# Fitting a nanobody to ribosome-binding factor A

How does a binder grip a surface where oily side chains sit among charged ones? It must cover the nonpolar patches while offering a partner to each charge it shields from water. That is the problem posed by ribosome-binding factor A from Allomeiothermus silvanus.

Target: MGRSKLHLESQIVRTLAEVLHDLEDPRVPPFVGVERVDVAPDLANAVVYVGLEPDSPAFAVLHHARRYIQDELAQRMRLRRIPRLKFVASEAAPAARRCRYSTNPGEKP

Starting nanobody: EVQLVESGGGVVQPGGSLRLSCVASRIDFSDYSMAWYRQTPGNQRDWLATIIDDEVIGYADSVKGRFTVSRDNAKNTVYLQMNSLRPEDTALYYCRDLNGGYWGQGTLVTVSS

All structures and outcomes here are computed, and none is measured in an experiment. Numbering runs sequentially along each chain rather than by an antibody scheme, and every mutation is in the binder.

At the start, binder I52 and I57 in CDR2 rest against target F59, while binder E55 forms a salt bridge with target R66. Binder Y37, R96 and L98 gather around target D55.

## 1. Positions 52 and 99

Binder I52 lies against target F59, A60 and H63, and N99 in CDR3 grazes target A60. What follows from I to V at position 52 and N to V at position 99?

Result: The mutant is predicted to bind more tightly and becomes the current lead. V52 keeps the same partners, and V99 brushes target R27, P57 and A60. Binder W47 now meets target D55, and a backbone hydrogen bond from binder I57 to target A89 replaces one from binder V56 to target K86. CDR2 may be seated better, though either mutation could be responsible.

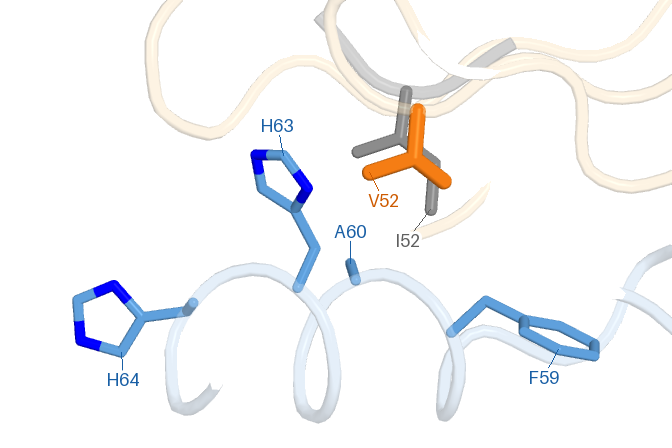
I to V at position 52, old side chain gray and new orange, with target F59, A60 and H63 in blue. These views use one predicted model apiece and draw its polar contacts as dashes; the text goes by what most predictions agree on, which may be fewer bonds.

## 2. Positions 56 and 59

In CDR2, V56 only skims target K86 and V88, and Y59 has no lasting contact. How do V to N at position 56 and Y to L at position 59 fare?

Result: The predicted loss is large, and no reliable binding pose emerges. These residues may support the shape of CDR2 despite touching so little.

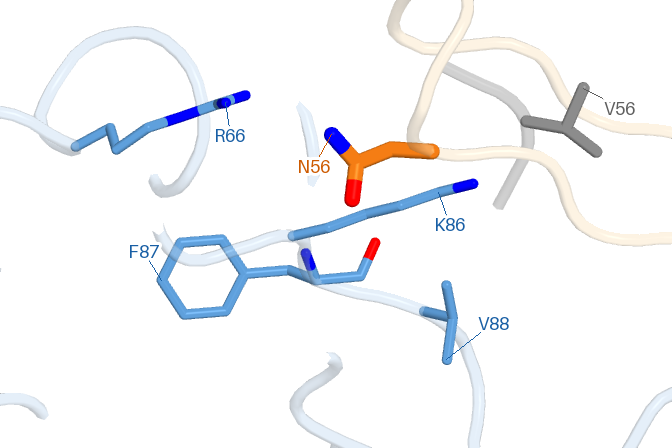
V to N at position 56, overlaid on the earlier pose, near target K86 and V88.

## 3. Positions 56 and 57

Binder I57 nestles against target F59 and V88, beside the lightly engaged binder V56. What about V to K at position 56 with I to F at position 57?

Result: This mutant is predicted to bind far more weakly and cannot be placed with confidence. The aromatic ring may be too bulky, or target K86 may repel the lysine.

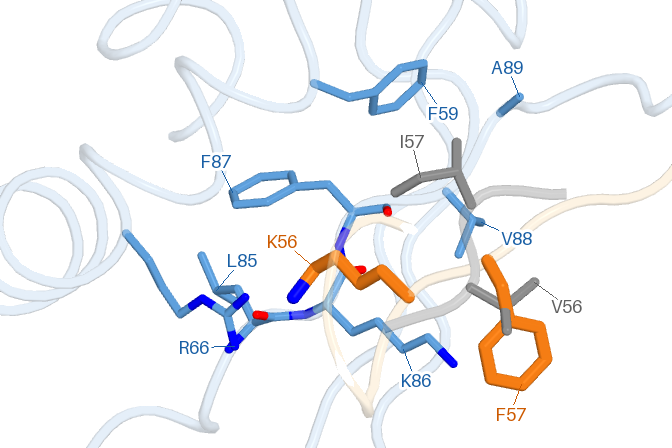
V to K at position 56 and I to F at position 57, on the earlier pose, near target F59, K86 and V88.

## 4. Positions 57 and 98

Binder I57 covers target F59 and V88, while L98 in CDR3 leans on target D55. What do I to L at position 57 and L to K at position 98 do?

Result: The modelled interface deteriorates sharply, leaving the pose uncertain. Leucine branches farther from the backbone and may fit poorly, while lysine may pack badly despite the nearby acid.

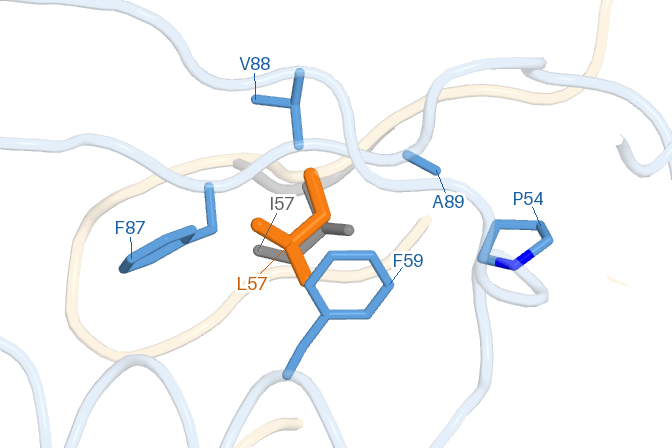
I to L at position 57, on the earlier pose, near target F59, V88 and A89.

## 5. Positions 33 and 59

S33 in CDR1 just reaches target A60, and binder Y59 has no regular partner. What comes of S to F at position 33 and Y to V at position 59?

Result: A large predicted loss follows, with no dependable pose. Phenylalanine may crowd the interface, although removing Y59 is again a suspect.

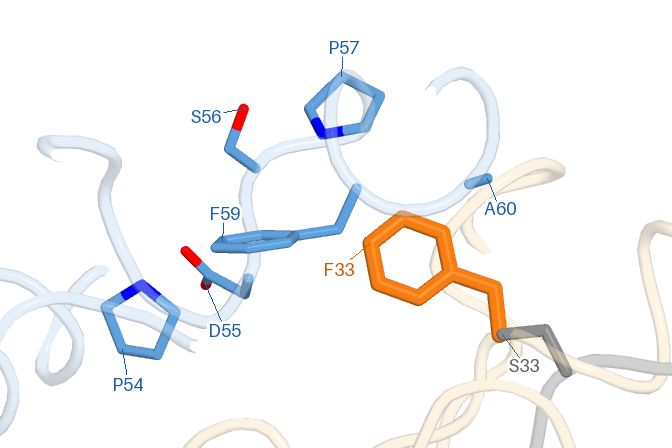
S to F at position 33, near target P57, F59 and A60.

## 6. Positions 53 and 98

D53 in CDR2 touches and hydrogen-bonds to target H63, and binder L98 rests on target D55. How do D to E at position 53 and L to I at position 98 compare?

Result: The modelled interface improves, and both mutations carry forward. Each residue keeps its partner, but the pose shifts and binder R96 recovers the salt bridge to target D55 that it had at the start. A longer acid or different branching may permit that adjustment.

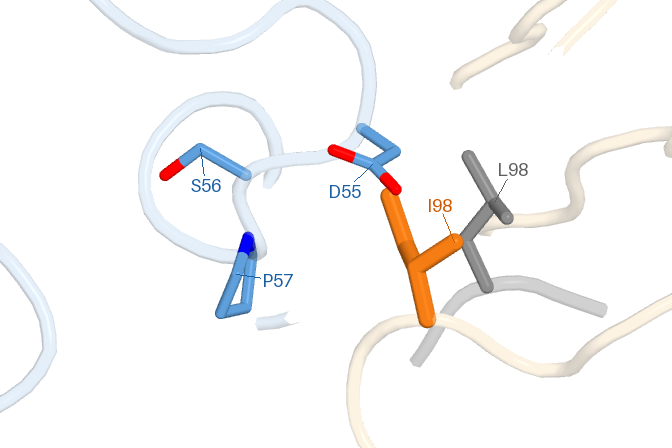
L to I at position 98, beside target D55, S56 and P57.

## 7. Positions 28 and 30

Neither D28 nor S30 in CDR1 consistently touches the target. What is the effect of D to T at position 28 and S to G at position 30?

Result: Predicted binding is essentially unchanged, so the current lead stays. The new residues also lack partners, which probably explains the indifference.

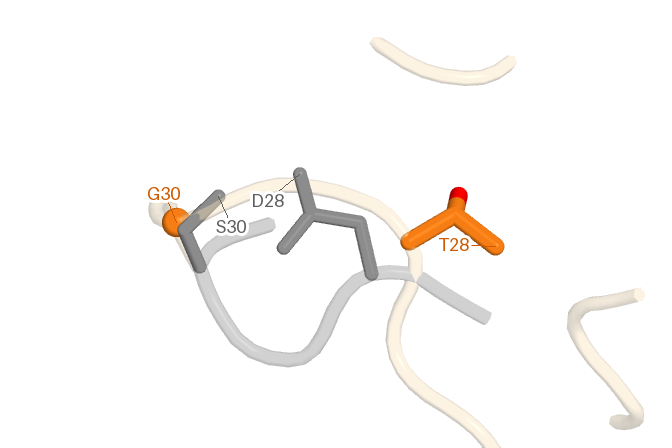
D to T at position 28 and S to G at position 30, with no target residue close enough to draw.

## 8. Positions 55 and 56

Binder E55 lies on target H63 and pairs with target R66, while binder V56 grazes target K86 and V88. What happens with E to S at position 55 and V to W at position 56?

Result: Binding is predicted to be much weaker, and the pose is unresolved. Serine cannot supply the salt bridge, and tryptophan may be hard to accommodate.

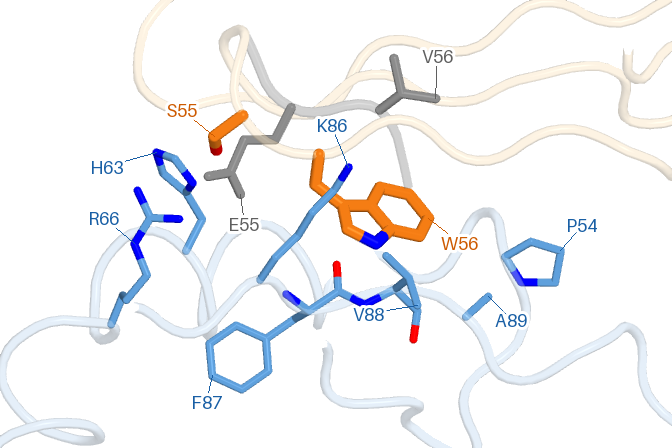
E to S at position 55 and V to W at position 56, on the earlier pose, near target H63, R66 and K86.

## 9. Positions 31 and 101

D31 in CDR1 has no stable contact, and G101 in CDR3 brushes target E107. Where do D to T at position 31 and G to D at position 101 take us?

Result: They bring a predicted gain and join the current lead. The pose shifts, yet neither new residue holds the target, so the contacts leave the gain unexplained.

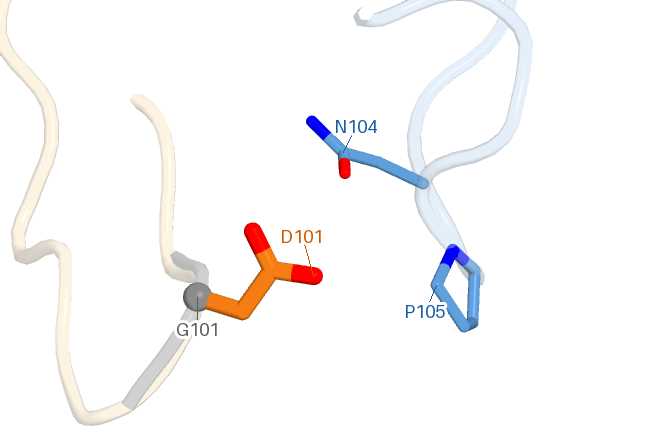
G to D at position 101, with the old binder on the new pose, near target N104 and P105.

## 10. Positions 57 and 98

Binder I57 now contacts target F59, V88 and A89, and binder I98 covers target D55 and P57. What would you expect from I to T at position 57 and I to G at position 98?

Result: The modelled interface deteriorates severely, with no trustworthy pose. Both mutations remove nonpolar surface, probably undermining packing in two places.

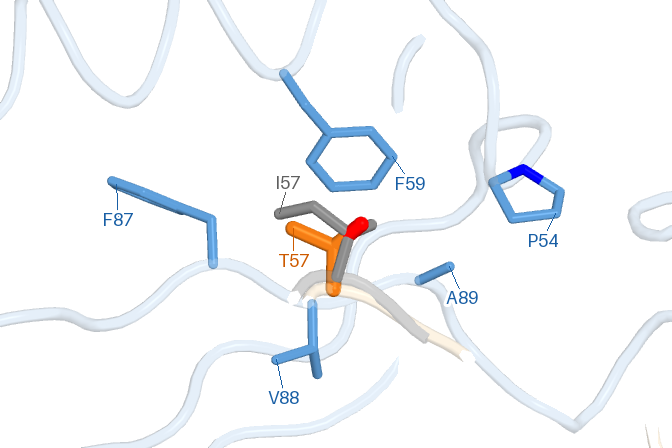
I to T at position 57, on the earlier pose, near target F59, V88 and A89.

## 11. Positions 32, 50 and 53

Y32 in CDR1 skims target A60 and H64. In CDR2, T50 hydrogen-bonds to the backbone of target P54, and E53 to target H63. What if we combine Y to W at position 32, T to V at position 50 and E to I at position 53?

Result: The predicted loss is large, and the binder finds no convincing placement. Valine and isoleucine side chains cannot make those hydrogen bonds, a plausible cause.

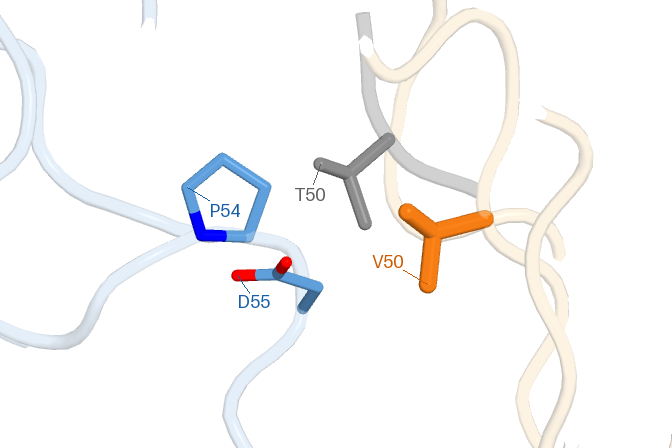
T to V at position 50, beside target P54 and D55.

## 12. Positions 32 and 53

Binder Y32 lightly touches target A60 and H64, and binder E53 bonds to target H63. How about Y to R at position 32 with E to Q at position 53?

Result: The mutant is predicted to bind more weakly. In a shifted pose, Q53 keeps the hydrogen bond and packing, while R32 has no steady partner. The lost acid or added arginine may be unwelcome near a basic surface.

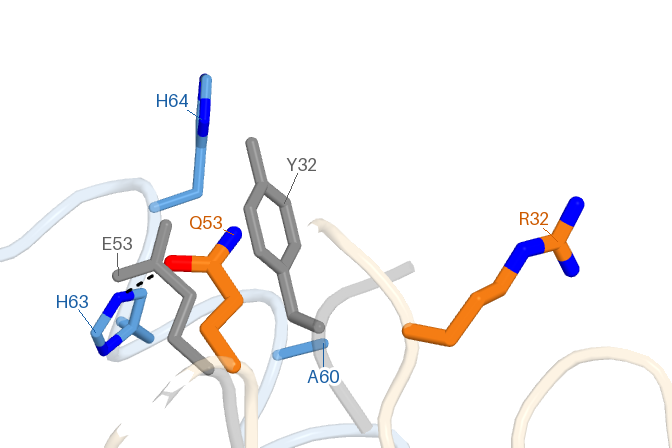
Y to R at position 32 and E to Q at position 53, near target A60, H63 and H64.

## 13. Positions 59 and 101

Binder Y59 and D101 both lack persistent target contacts. What follows from Y to N at position 59 and D to E at position 101?

Result: Predicted binding is far weaker. Neither replacement engages the target, so contacts offer no explanation. Every mutant lacking Y59 so far fares badly, suggesting a structural role without isolating it.

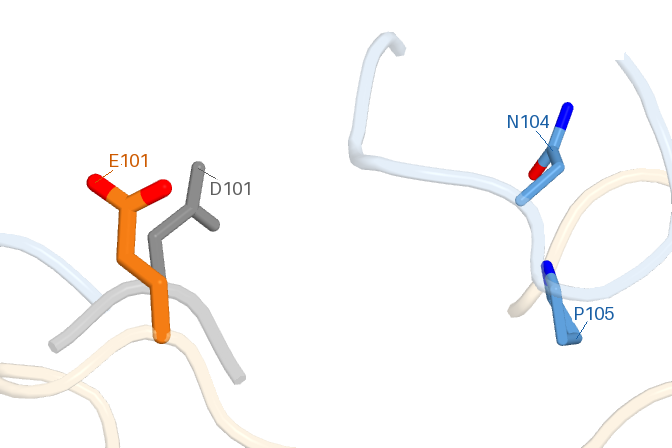
D to E at position 101, near target N104 and P105.

## 14. Positions 52 and 55

Binder V52 sits against target F59 and H63, while binder E55 touches target H63 and bridges to target R66 and R84. What do V to M at position 52 and E to G at position 55 bring?

Result: They bring a large predicted loss and an ill-defined pose. Glycine gives up the salt bridges, and methionine may overfill valine's space.

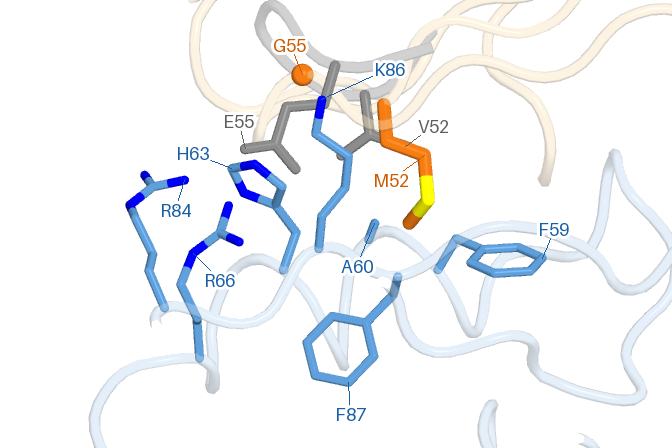
V to M at position 52 and E to G at position 55, on the earlier pose, near target F59, H63, R66 and R84.

## 15. Positions 33, 54 and 100

Binder S33 grazes target A60, while D54 in CDR2 and G100 in CDR3 have no regular partners. How do S to A at position 33, D to T at position 54 and G to N at position 100 fare?

Result: The mutant is predicted to bind more tightly and becomes the current lead. A33 still grazes target A60, and the other two remain unengaged. Alanine may suit that nonpolar neighbour, but the contacts reveal no clear cause.

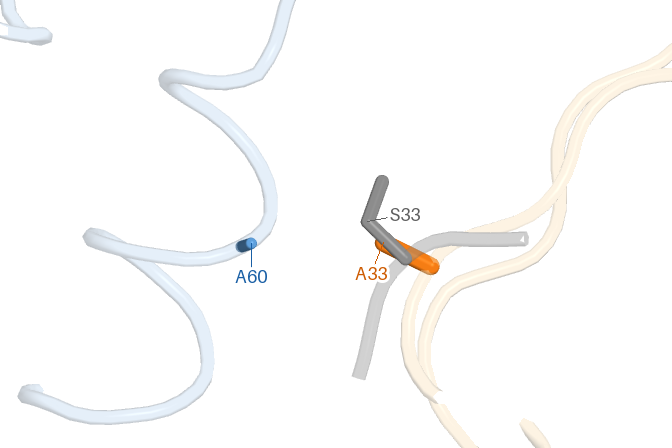
S to A at position 33, beside target A60.

## 16. Positions 55, 98 and 99

Binder E55 pairs with target R66 and R84. In CDR3, I98 rests on target D55 and P57, and V99 brushes target R27, P57 and A60. What comes of E to S at position 55, I to V at position 98 and V to L at position 99?

Result: The modelled interface deteriorates greatly. The pose moves and L99 settles against target P57 and A60, but S55 merely skims target H63, V98 loses target D55, and binder I57 leaves target V88. The new packing apparently cannot repay the lost salt bridges and contacts.

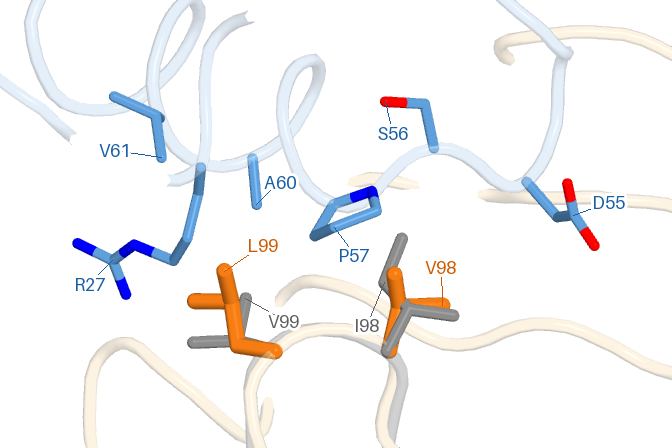
I to V at position 98 and V to L at position 99, with the old binder on the new pose, near target D55, P57 and A60.

## 17. Positions 50, 52 and 57

Binder T50 bonds to the backbone of target P54, while binder V52 and I57 share target F59 and nearby residues. What happens with T to Y at position 50, V to A at position 52 and I to V at position 57?

Result: Much weaker binding is predicted, without a credible pose. Tyrosine probably cannot reproduce threonine's close hydrogen bond, and the smaller side chains may leave gaps.

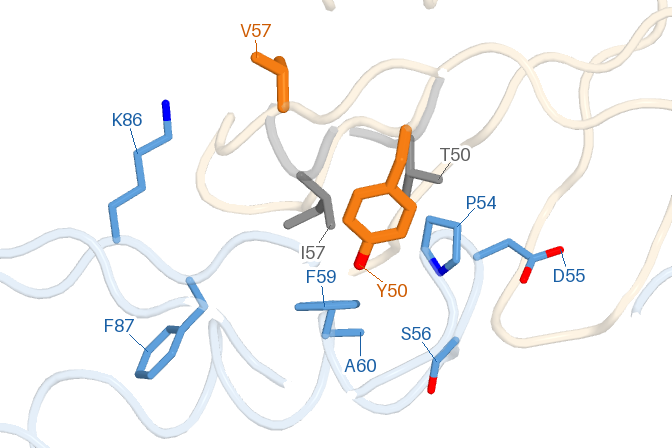
T to Y at position 50 and I to V at position 57, on the earlier pose, near target P54, D55 and F59.

## What this target wants

The best design is mutant 15, which also carries the mutations of mutants 1, 6 and 9. It has a confidently modelled interface and is predicted to bind far more tightly than the start.

Final nanobody: EVQLVESGGGVVQPGGSLRLSCVASRIDFSTYAMAWYRQTPGNQRDWLATIVETEVIGYADSVKGRFTVSRDNAKNTVYLQMNSLRPEDTALYYCRDIVNDYWGQGTLVTVSS

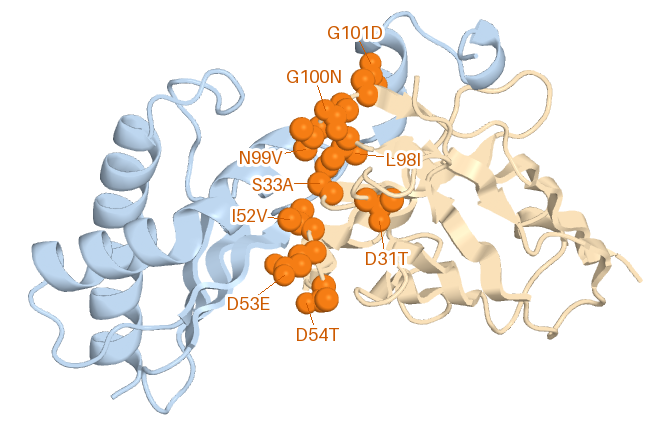
The final complex, target pale blue and binder pale orange, with side chains that differ from the start as orange spheres.

The predictions favor compact, branched nonpolar side chains at the centre: binder V52 on target F59, A60 and H63, binder I57 on target F59, V88 and A89, and binder I98 on target D55 and P57. Framework W47 adds packing around target P54, and framework R45 and Y94 meet target P105.

Around that centre, they favor matched polar partners. Binder E55 pairs with target R66 and R84, binder E53 bonds to target H63, and binder T50 to the backbone of target P54. Binder Y37 and R96 satisfy target D55.

The predictions argue against replacing binder T50, E55, I57 or Y59, and against bulky residues at binder positions 33 and 56. Because every mutant combines mutations, each of these preferences remains an inference.